# Designing a minibinder against an SMI1/KNR4 family protein

The target is an SMI1/KNR4 family protein from Actinoplanes.

Target sequence: MVLTDWHRLLTTAAGFQLRPGATEEDLALHEEQLAAVLPLQLRRLYLISDGVYDERGRWFVIWPLAELPGRNETEWAKDGPRRRELVAFGDDGTGGSFCVPRDGGPEVFLWDTLTTAPLWLANDLGDFWTSRTG

Starting binder sequence: HHRELRRLERIERALDRELAALNRENEELQDELRELYREEERSGGGPSPELAMAIREAIADVIEVRAEIRAVFRQLWEVSEEQRRVRRAAQ

The predicted pose of the binder on its target:
């Protein structure tokens, strides 16, 4: 089985500040709060770094795990039913949210208030990160 | 070198303040757009011309504020690059 090497991917690209990794206990807690299943690659990312800060634009491109329940609850309440099928884990710095399916599917989407539908970005987080930072 | 770094830090702080203000404006504009979309959904048969215009104007406002945010990102990046150049020259 080939596993995404998040330590390498996150440290190869310049301009990102990493944090201590979350624990498995943290992941279980926040998945329960989200009533969601995070895809394996996202769980592995959080075990390496609990959020990823973009030093260029000064925001968390990938949100700290503890922020996910509250941020998603806010967006689920504000946006329509299609948003409630997704879990946001980060944003593009200008208001678009990076999301994965709530059921643990691996695809990555952009949710943006300017559109009425999610925009497909990548087949999985590894491809997403490589495309965004490459 | 220290005076140059302090000057760059002051520029950086000003850009950070501008970015914070733009982020607040962006959030407000997006909330306005969401409310307009909710009103559009409640209308059932499509928006009135007045509502359609309000939606178009709100979209334009969001696009404009996002462009301003991206411009500040570019300026912050330029400041960061200059800080690195100054630090390297001090070695």
């Amino acid at each position: 089985m080939v596993l995404t090497d998040w330590h390498r991917l996150l440290t190869t690209a310049a301009g990102f500040q990493l944090r201590p990794g979350a624990t498995e206990e943290d992941l279980a807690l926040h998945e329960e709060q989200l009533a969601a299943v995070l895809p394996l690659q996202l769980r592995r990312l959080y075990l390496i770094s609990d959020g990823v800060y973009d030093e260029r634009g000064r925001w968390f491109v990938i949100w700290p795990l503890a922020e996910l329940p509250g941020r998603n609850e806010t967006e689920w309440a504000k946006d329509g039913p299609r948003r409630r099928e997704l879990v946001a884990f980060g944003d593009d710095g200008t208001g678009g949210s990076f999301c994965v399916p709530r059921d643990g599917g691996p695809e990555v989407f952009l949710w943006d208030t300017l559109t009425t539908a999610p925009l497909w970005l990548a087949n999985d987080l590894g491809d997403f990160w490589t495309s965004r930072t490459g | 070198h220290h005076r140059e770094l302090r000057r760059l830090e002051r520029i950086e702080r000003a850009l950070d303040r501008e970015l914070a203000a733009l982020n607040r404006e962006n959030e407000e504009l997006q909330d306005e757009l969401r409310e307009l979309y909710r009103e559009e959904e409640r209308s059932g048969g499509g928006p009135s011309p007045e509502l359609a215009m309000a939606i178009r104007e709100a979209i334009a406002d969001v696009i404009e504020v996002r462009a301003e945010i991206r411009a500040v990102f570019r300026q912050l990046w330029e400041v960061s690059e200059e800080q690195r150049r100054v630090r390297r020259a001090a070695q």

All structures here are modeled, and every effect on binding is predicted rather than measured.

## The surface around target Thr94

Step 1 makes the substitution N26Y, and the predicted outcome for engagement of the target is a large loss. Asn26, in binder helix 1, hydrogen bonds to the backbone of target Thr94, whereas the tyrosine variant cannot be placed reliably. A bulky ring probably cannot fit where the short amide meets the main chain. The starting design remains the current lead.

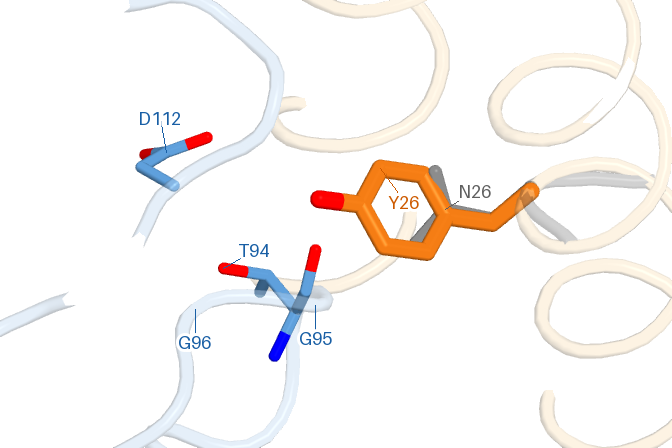
N26Y, overlaid on the earlier pose, with the old side chain gray, the new one orange and target Thr94, Gly95, Gly96 and Asp112 blue. Each close-up shows one of several predicted models, with close polar atoms joined by dashes; the text counts only contacts that most of the models share.

With R66E and F73Y, in step 2, the binder should bind far less avidly than the current lead. In binder helix 2, Arg66 pairs with target Asp112 and hydrogen bonds to the Thr94 backbone, while Phe73 rests against target Gly57, Trp59 and Gly93. The variant has no dependable binding mode. Repulsion between Glu66 and target Asp112 is plausible, but either substitution could be responsible.

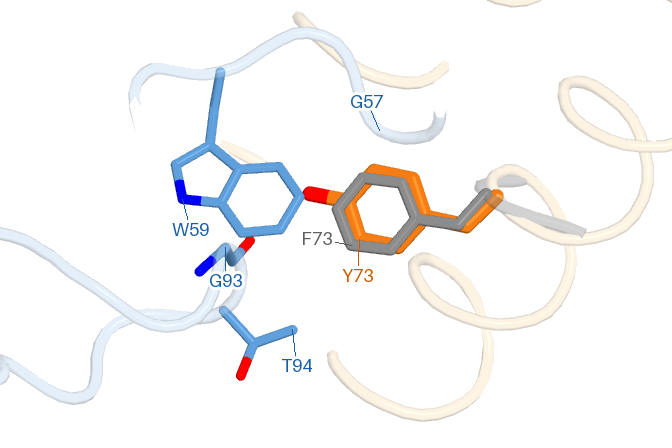
F73Y, overlaid on the earlier pose, beside target Gly57, Trp59, Gly93 and Thr94.

Step 3 combines L19F and R70T, a pair predicted to be detrimental to binding. Binder Leu19, in helix 1, only grazes target Gly57, and binder Arg70, in helix 2, only grazes target Thr94. The variant's placement is uncertain, and such marginal contacts do not explain the loss.

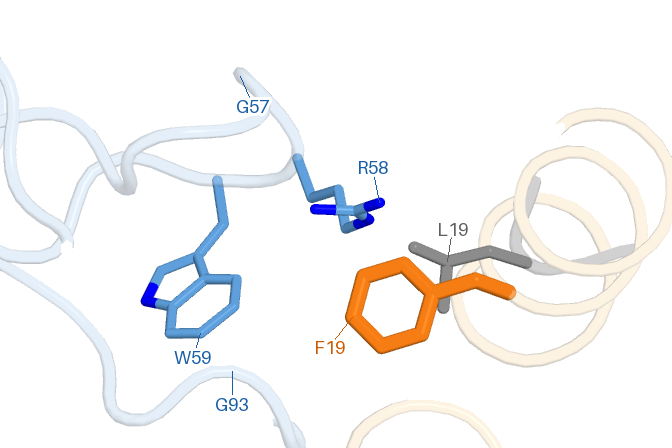
L19F near target Gly57, Arg58, Trp59 and Gly93.

## Target Asp112 to Leu114 and their neighbors

In step 4, modeled binding by the variant with L33Y and R34Q trails far behind that of the current lead. In binder helix 1, Leu33 lies against target Thr113 and Leu114, and Arg34 forms a salt bridge with target Asp79. No convincing complex emerges for the variant. Crowding by the tyrosine, loss of the charge, or both may be the cause.

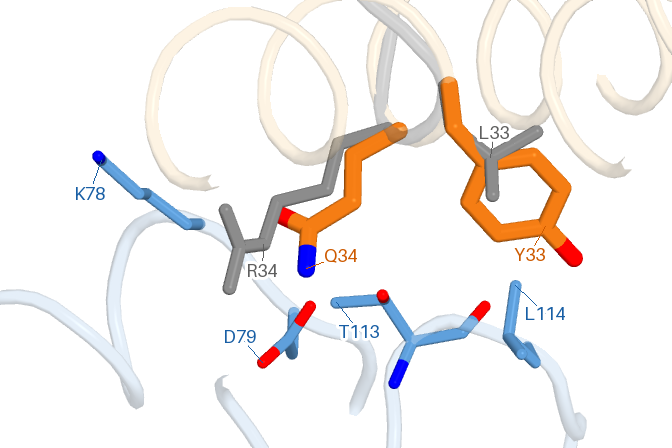
L33Y and R34Q, overlaid on the earlier pose, with target Lys78, Asp79, Thr113 and Leu114.

Introduced alone in step 5, R34A produces a large loss in predicted binding. Alanine can neither pair with target Asp79 nor match arginine's reach to target Lys78 and Thr113, and the model finds no reliable arrangement. The benefits of binder Arg34 apparently outweigh its closeness to the like charge of Lys78.

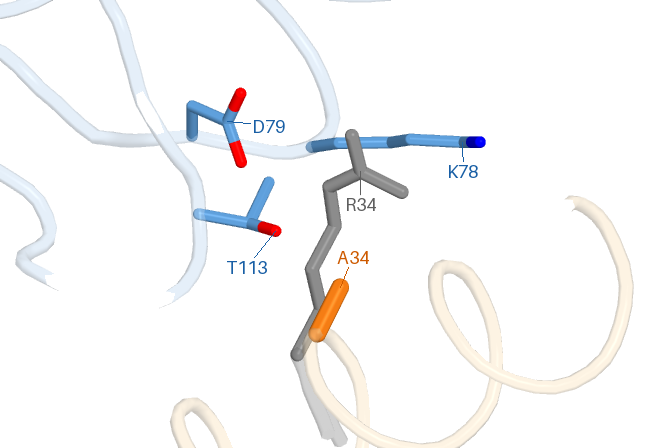
R34A opposite target Lys78, Asp79 and Thr113.

Once R66N is in the sequence, in step 6, affinity is expected to be much lower. Besides making polar contacts, binder Arg66 lies along target Thr94 and Leu114. The variant has no well-defined position on the target, which suggests that a short, neutral amide cannot replace a long, positive side chain. The starting design is still the current lead.

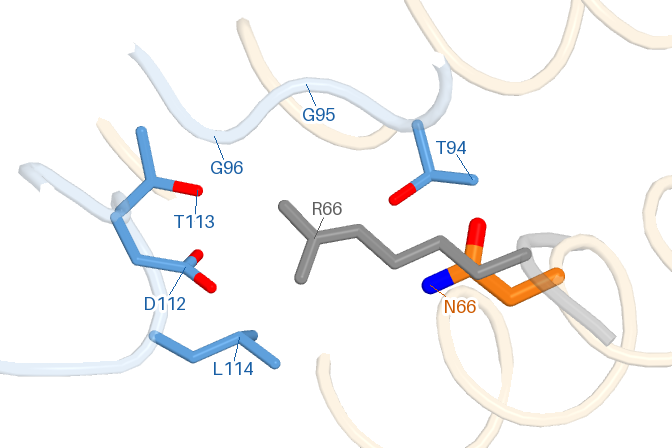
R66N, overlaid on the earlier pose, near target Thr94, Asp112 and Leu114.

Step 7 makes Q30R, and the computed outcome for engagement is an improvement. Gln30, in binder helix 1, hydrogen bonds to target Thr113. Arginine keeps that bond and also packs against the threonine, so its greater length probably adds contact without giving up a donor. Q30R is carried forward into the current lead.

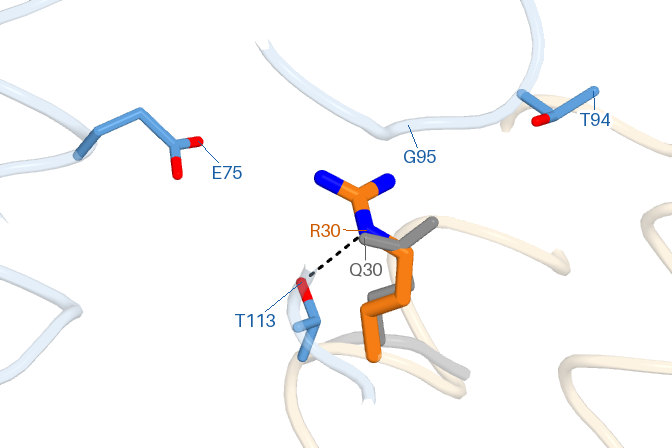
Q30R with target Glu75, Thr94, Gly95 and Thr113.

The binder with L33S, in step 8, should bind much less avidly than the current lead. Binder Leu33 presses against target Leu114, whereas serine makes no lasting contact. The small, polar side chain presumably leaves this hydrophobic surface poorly covered, and leucine stays.

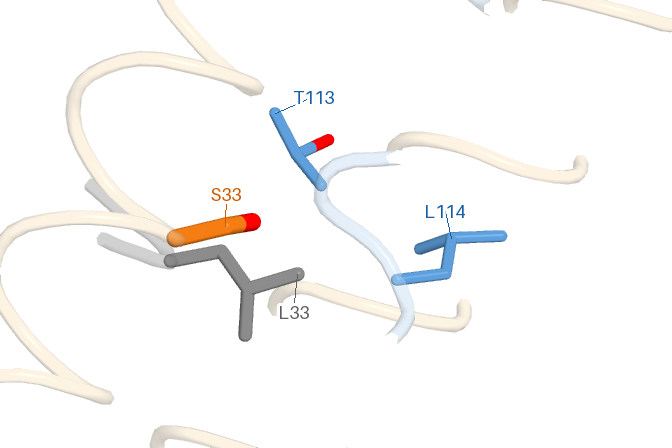
L33S beside target Thr113 and Leu114.

In step 9, R66W is predicted to be strongly detrimental to binding. Tryptophan cannot reproduce the salt bridge from binder Arg66 to target Asp112, and the variant yields no trustworthy complex. Taken with R66N, this suggests that size alone does not satisfy the position.

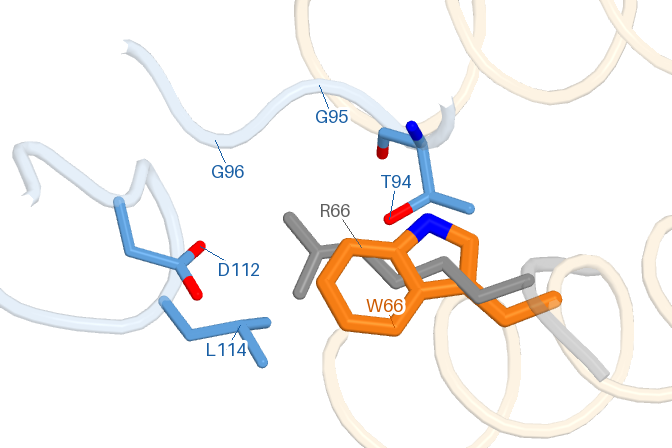
R66W, overlaid on the earlier pose, near target Thr94, Asp112 and Leu114.

Modeled binding by the R66H variant, in step 10, trails that of the current lead. The binder sits differently on the target. His66 still touches target Thr94 but loses the bond to its backbone, the contact with Leu114 and the salt bridge with Asp112. Histidine, shorter and mostly uncharged, seems able to do only part of arginine's job, and it is not kept.

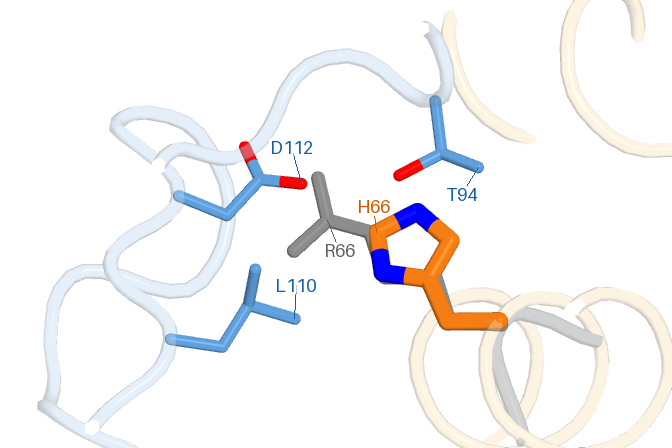
R66H, with the old binder overlaid on the new pose, near target Thr94, Leu110 and Asp112.

## The target's Asp92 loop and Arg58 strand

Introduced into the current lead in step 11, R70K produces essentially no net change in predicted binding. In the current lead, binder Arg70 both contacts and hydrogen bonds to target Thr94. Lysine keeps only the packing, so the bond appears to contribute little. Arg70 is retained.

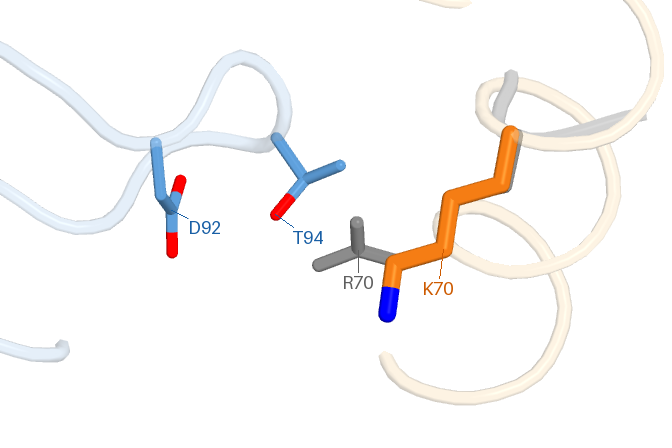
R70K beside target Asp92 and Thr94.

Once D16Y and R66K are in the sequence, in step 12, affinity is expected to be higher. In binder helix 1, Tyr16 trades a salt bridge with target Arg58 for packing against Arg56 and Arg58 and a bond to the Arg56 backbone. Binder Lys66 pairs with target Asp92 as well as Asp112, while still engaging Thr94 and Leu114.

Elsewhere, binder Arg30 loses its packing against target Thr113 but reaches Asp112 and the Thr94 backbone. Binder Ser80 gains a bond to target Arg56, while binder Glu12 and Glu27 lose salt bridges to target Arg58 and Lys78, respectively. Lysine's compact charge may suit the space between the aspartates, but this step cannot apportion the credit. Both substitutions are carried forward.

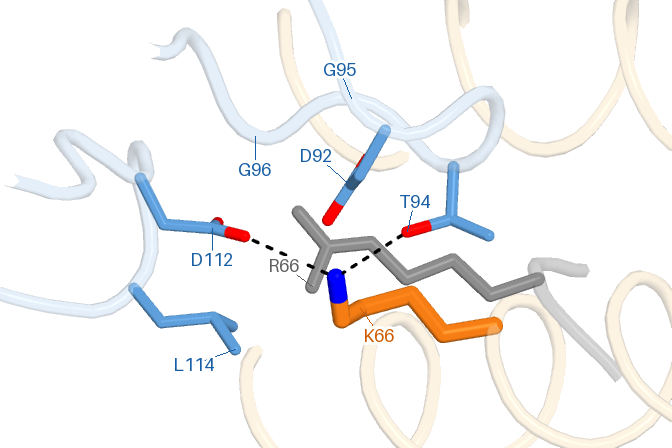
R66K among target Asp92, Thr94, Asp112 and Leu114.

Step 13 makes F73Q, and the predicted outcome for engagement is an improvement. Binder Gln73 stays against target Gly57, gives up the ring's packing against Trp59 and Gly93, and hydrogen bonds to the Gly93 backbone. Glycine leaves its main chain accessible, which may favor an amide over a ring. Among other shifts, binder Glu12 regains its salt bridge, while binder Tyr16 and Ser80 lose their bonds to target Arg56. F73Q joins the current lead.

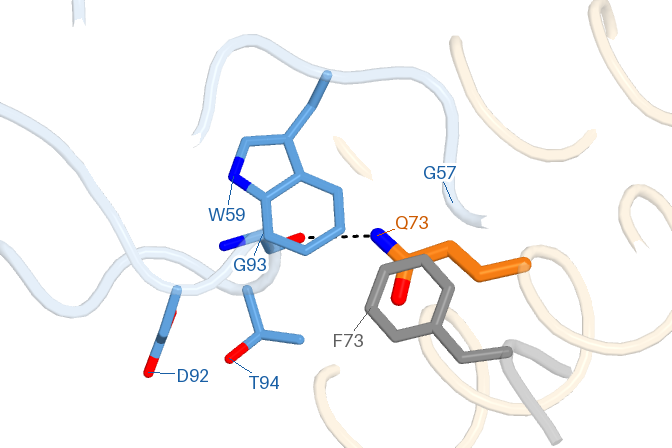
F73Q with target Gly57, Trp59 and Gly93.

## The flanks at target Leu114 and Arg58

With Y37D, in step 14, the binder should bind far less avidly than the current lead. Tyr37, in binder helix 1, hydrogen bonds to the backbone of target Leu114, whereas aspartate makes no persistent contact. Binder Arg30, Leu33 and Arg34 also lose contacts with target Thr113, so the long tyrosine may steady this whole stretch. It stays in place.

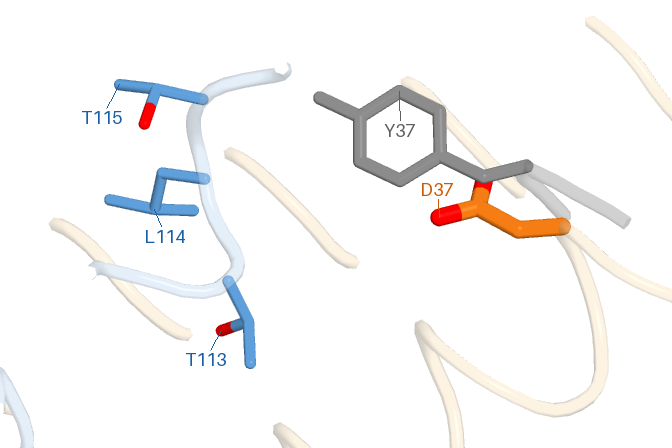
Y37D near target Thr113, Leu114 and Thr115.

In step 15, the reversion Y16D is predicted to be about neutral for binding. Binder Asp16 restores the salt bridge with target Arg58 in place of tyrosine's packing and hydrogen bond, and the backbone of binder Leu76 loses its bond to that arginine. The result points to R66K as the likelier source of the gain in step 12, although position 73 has changed since then. The current lead keeps Tyr16.

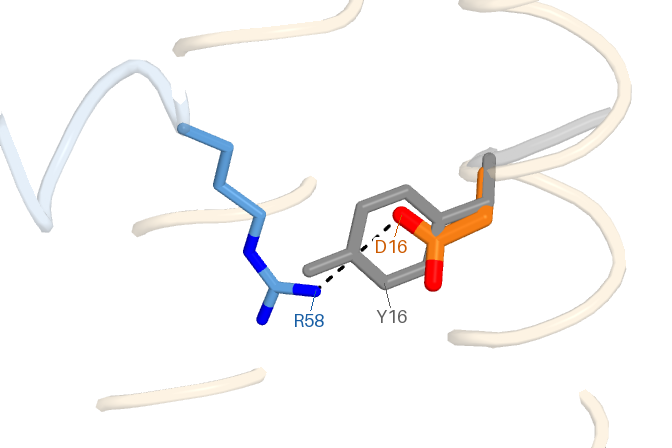
Y16D beside target Arg58.

## The target's Gly93 loop and Asp112

In step 16, computed binding by the Q73A variant falls far short of that of the current lead. Binder Ala73 merely brushes target Arg56 and Gly57, and the bond to the Gly93 backbone disappears, as does that between binder Leu76 and target Arg58. Glutamine's advantage over phenylalanine is therefore unlikely to be simple removal of bulk: the side chain seems to need enough length to reach the target.

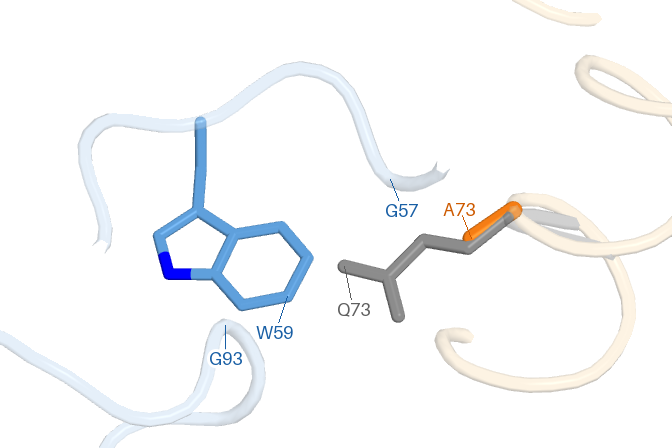
Q73A near target Gly57, Trp59 and Gly93.

Introduced together in step 17, the reversions R30Q and K66R produce a large loss in predicted binding. Binder Gln30 holds target Thr113 but no longer reaches Thr94, Gly95 or Asp112. Binder Arg66 pairs with target Asp112 but not Asp92, and binder Ile63 and Leu76 lose contacts too. A thinner network of charge pairs is a likely cause, though the share of each reversion is unknown. Neither is kept.

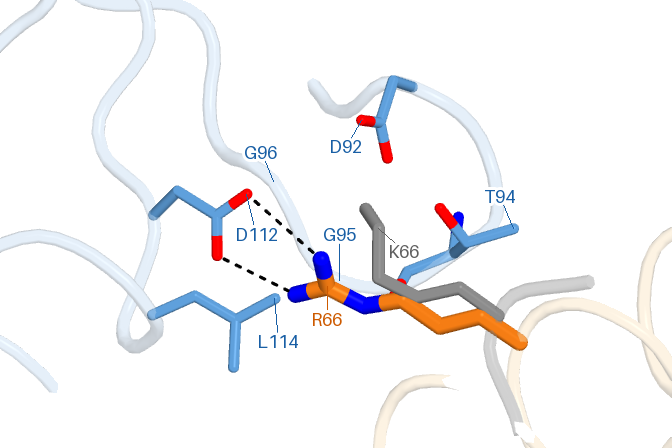
K66R among target Asp92, Thr94, Asp112 and Leu114.

Once R30V and R34M are in the sequence, in step 18, affinity is expected to be much lower. Both nonpolar side chains touch target Thr113, but the arginines' hydrogen bonds and their salt bridges with target Asp112 and Asp79 are gone. Binder Lys66 also loses target Asp92, and new contacts from binder Lys66 and Gln73 do not compensate. Packing alone appears insufficient for this pair of positions, and the current lead stands.

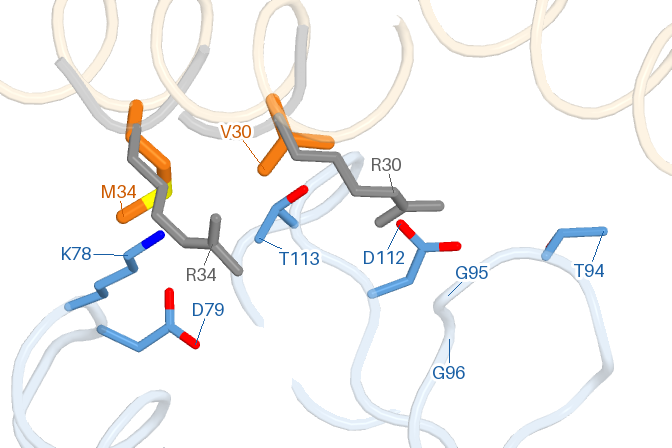
R30V and R34M with target Lys78, Asp79, Thr94, Asp112 and Thr113.

## The interface as a whole

The best design carries D16Y, Q30R, R66K and F73Q. Its interface is modeled with confidence, and it is predicted to bind far better than the starting design.

Final binder sequence: HHRELRRLERIERALYRELAALNRENEELRDELRELYREEERSGGGPSPELAMAIREAIADVIEVKAEIRAVQRQLWEVSEEQRRVRRAAQ

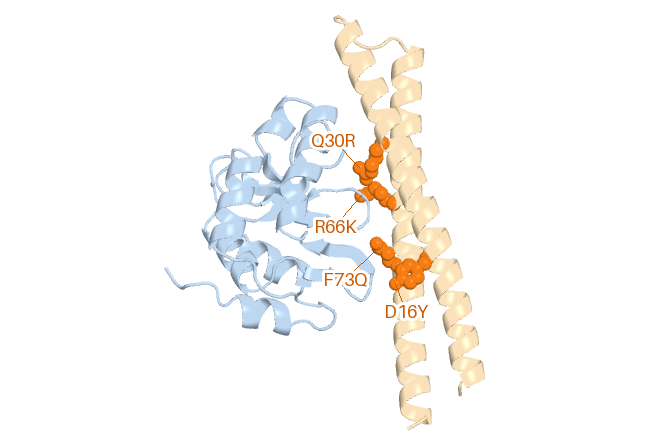
The final complex, with the target pale blue, the binder pale orange and the side chains that differ from the start as orange spheres.

The predictions favor a binder that meets the target's acidic loop residues with long, positive side chains: Arg30 for Asp112, Arg34 for Asp79, and Lys66 for Asp92 and Asp112. They also favor aliphatic cover for target Leu114, supplied by binder Leu33 together with the untested Ile59, Val62 and Ile63. The target's accessible main chain calls for polar side chains of suitable reach, with binder Asn26, Tyr37 and Gln73 bonding to target Thr94, Leu114 and Gly93, respectively.

Binder position 16 accepts tyrosine or aspartate, and position 70 accepts arginine or lysine in the background tested. The predictions argue against a bulky ring at 26, short side chains at 33, 34, 37 or 73, and any replacement at 66 that gives up the positive charge.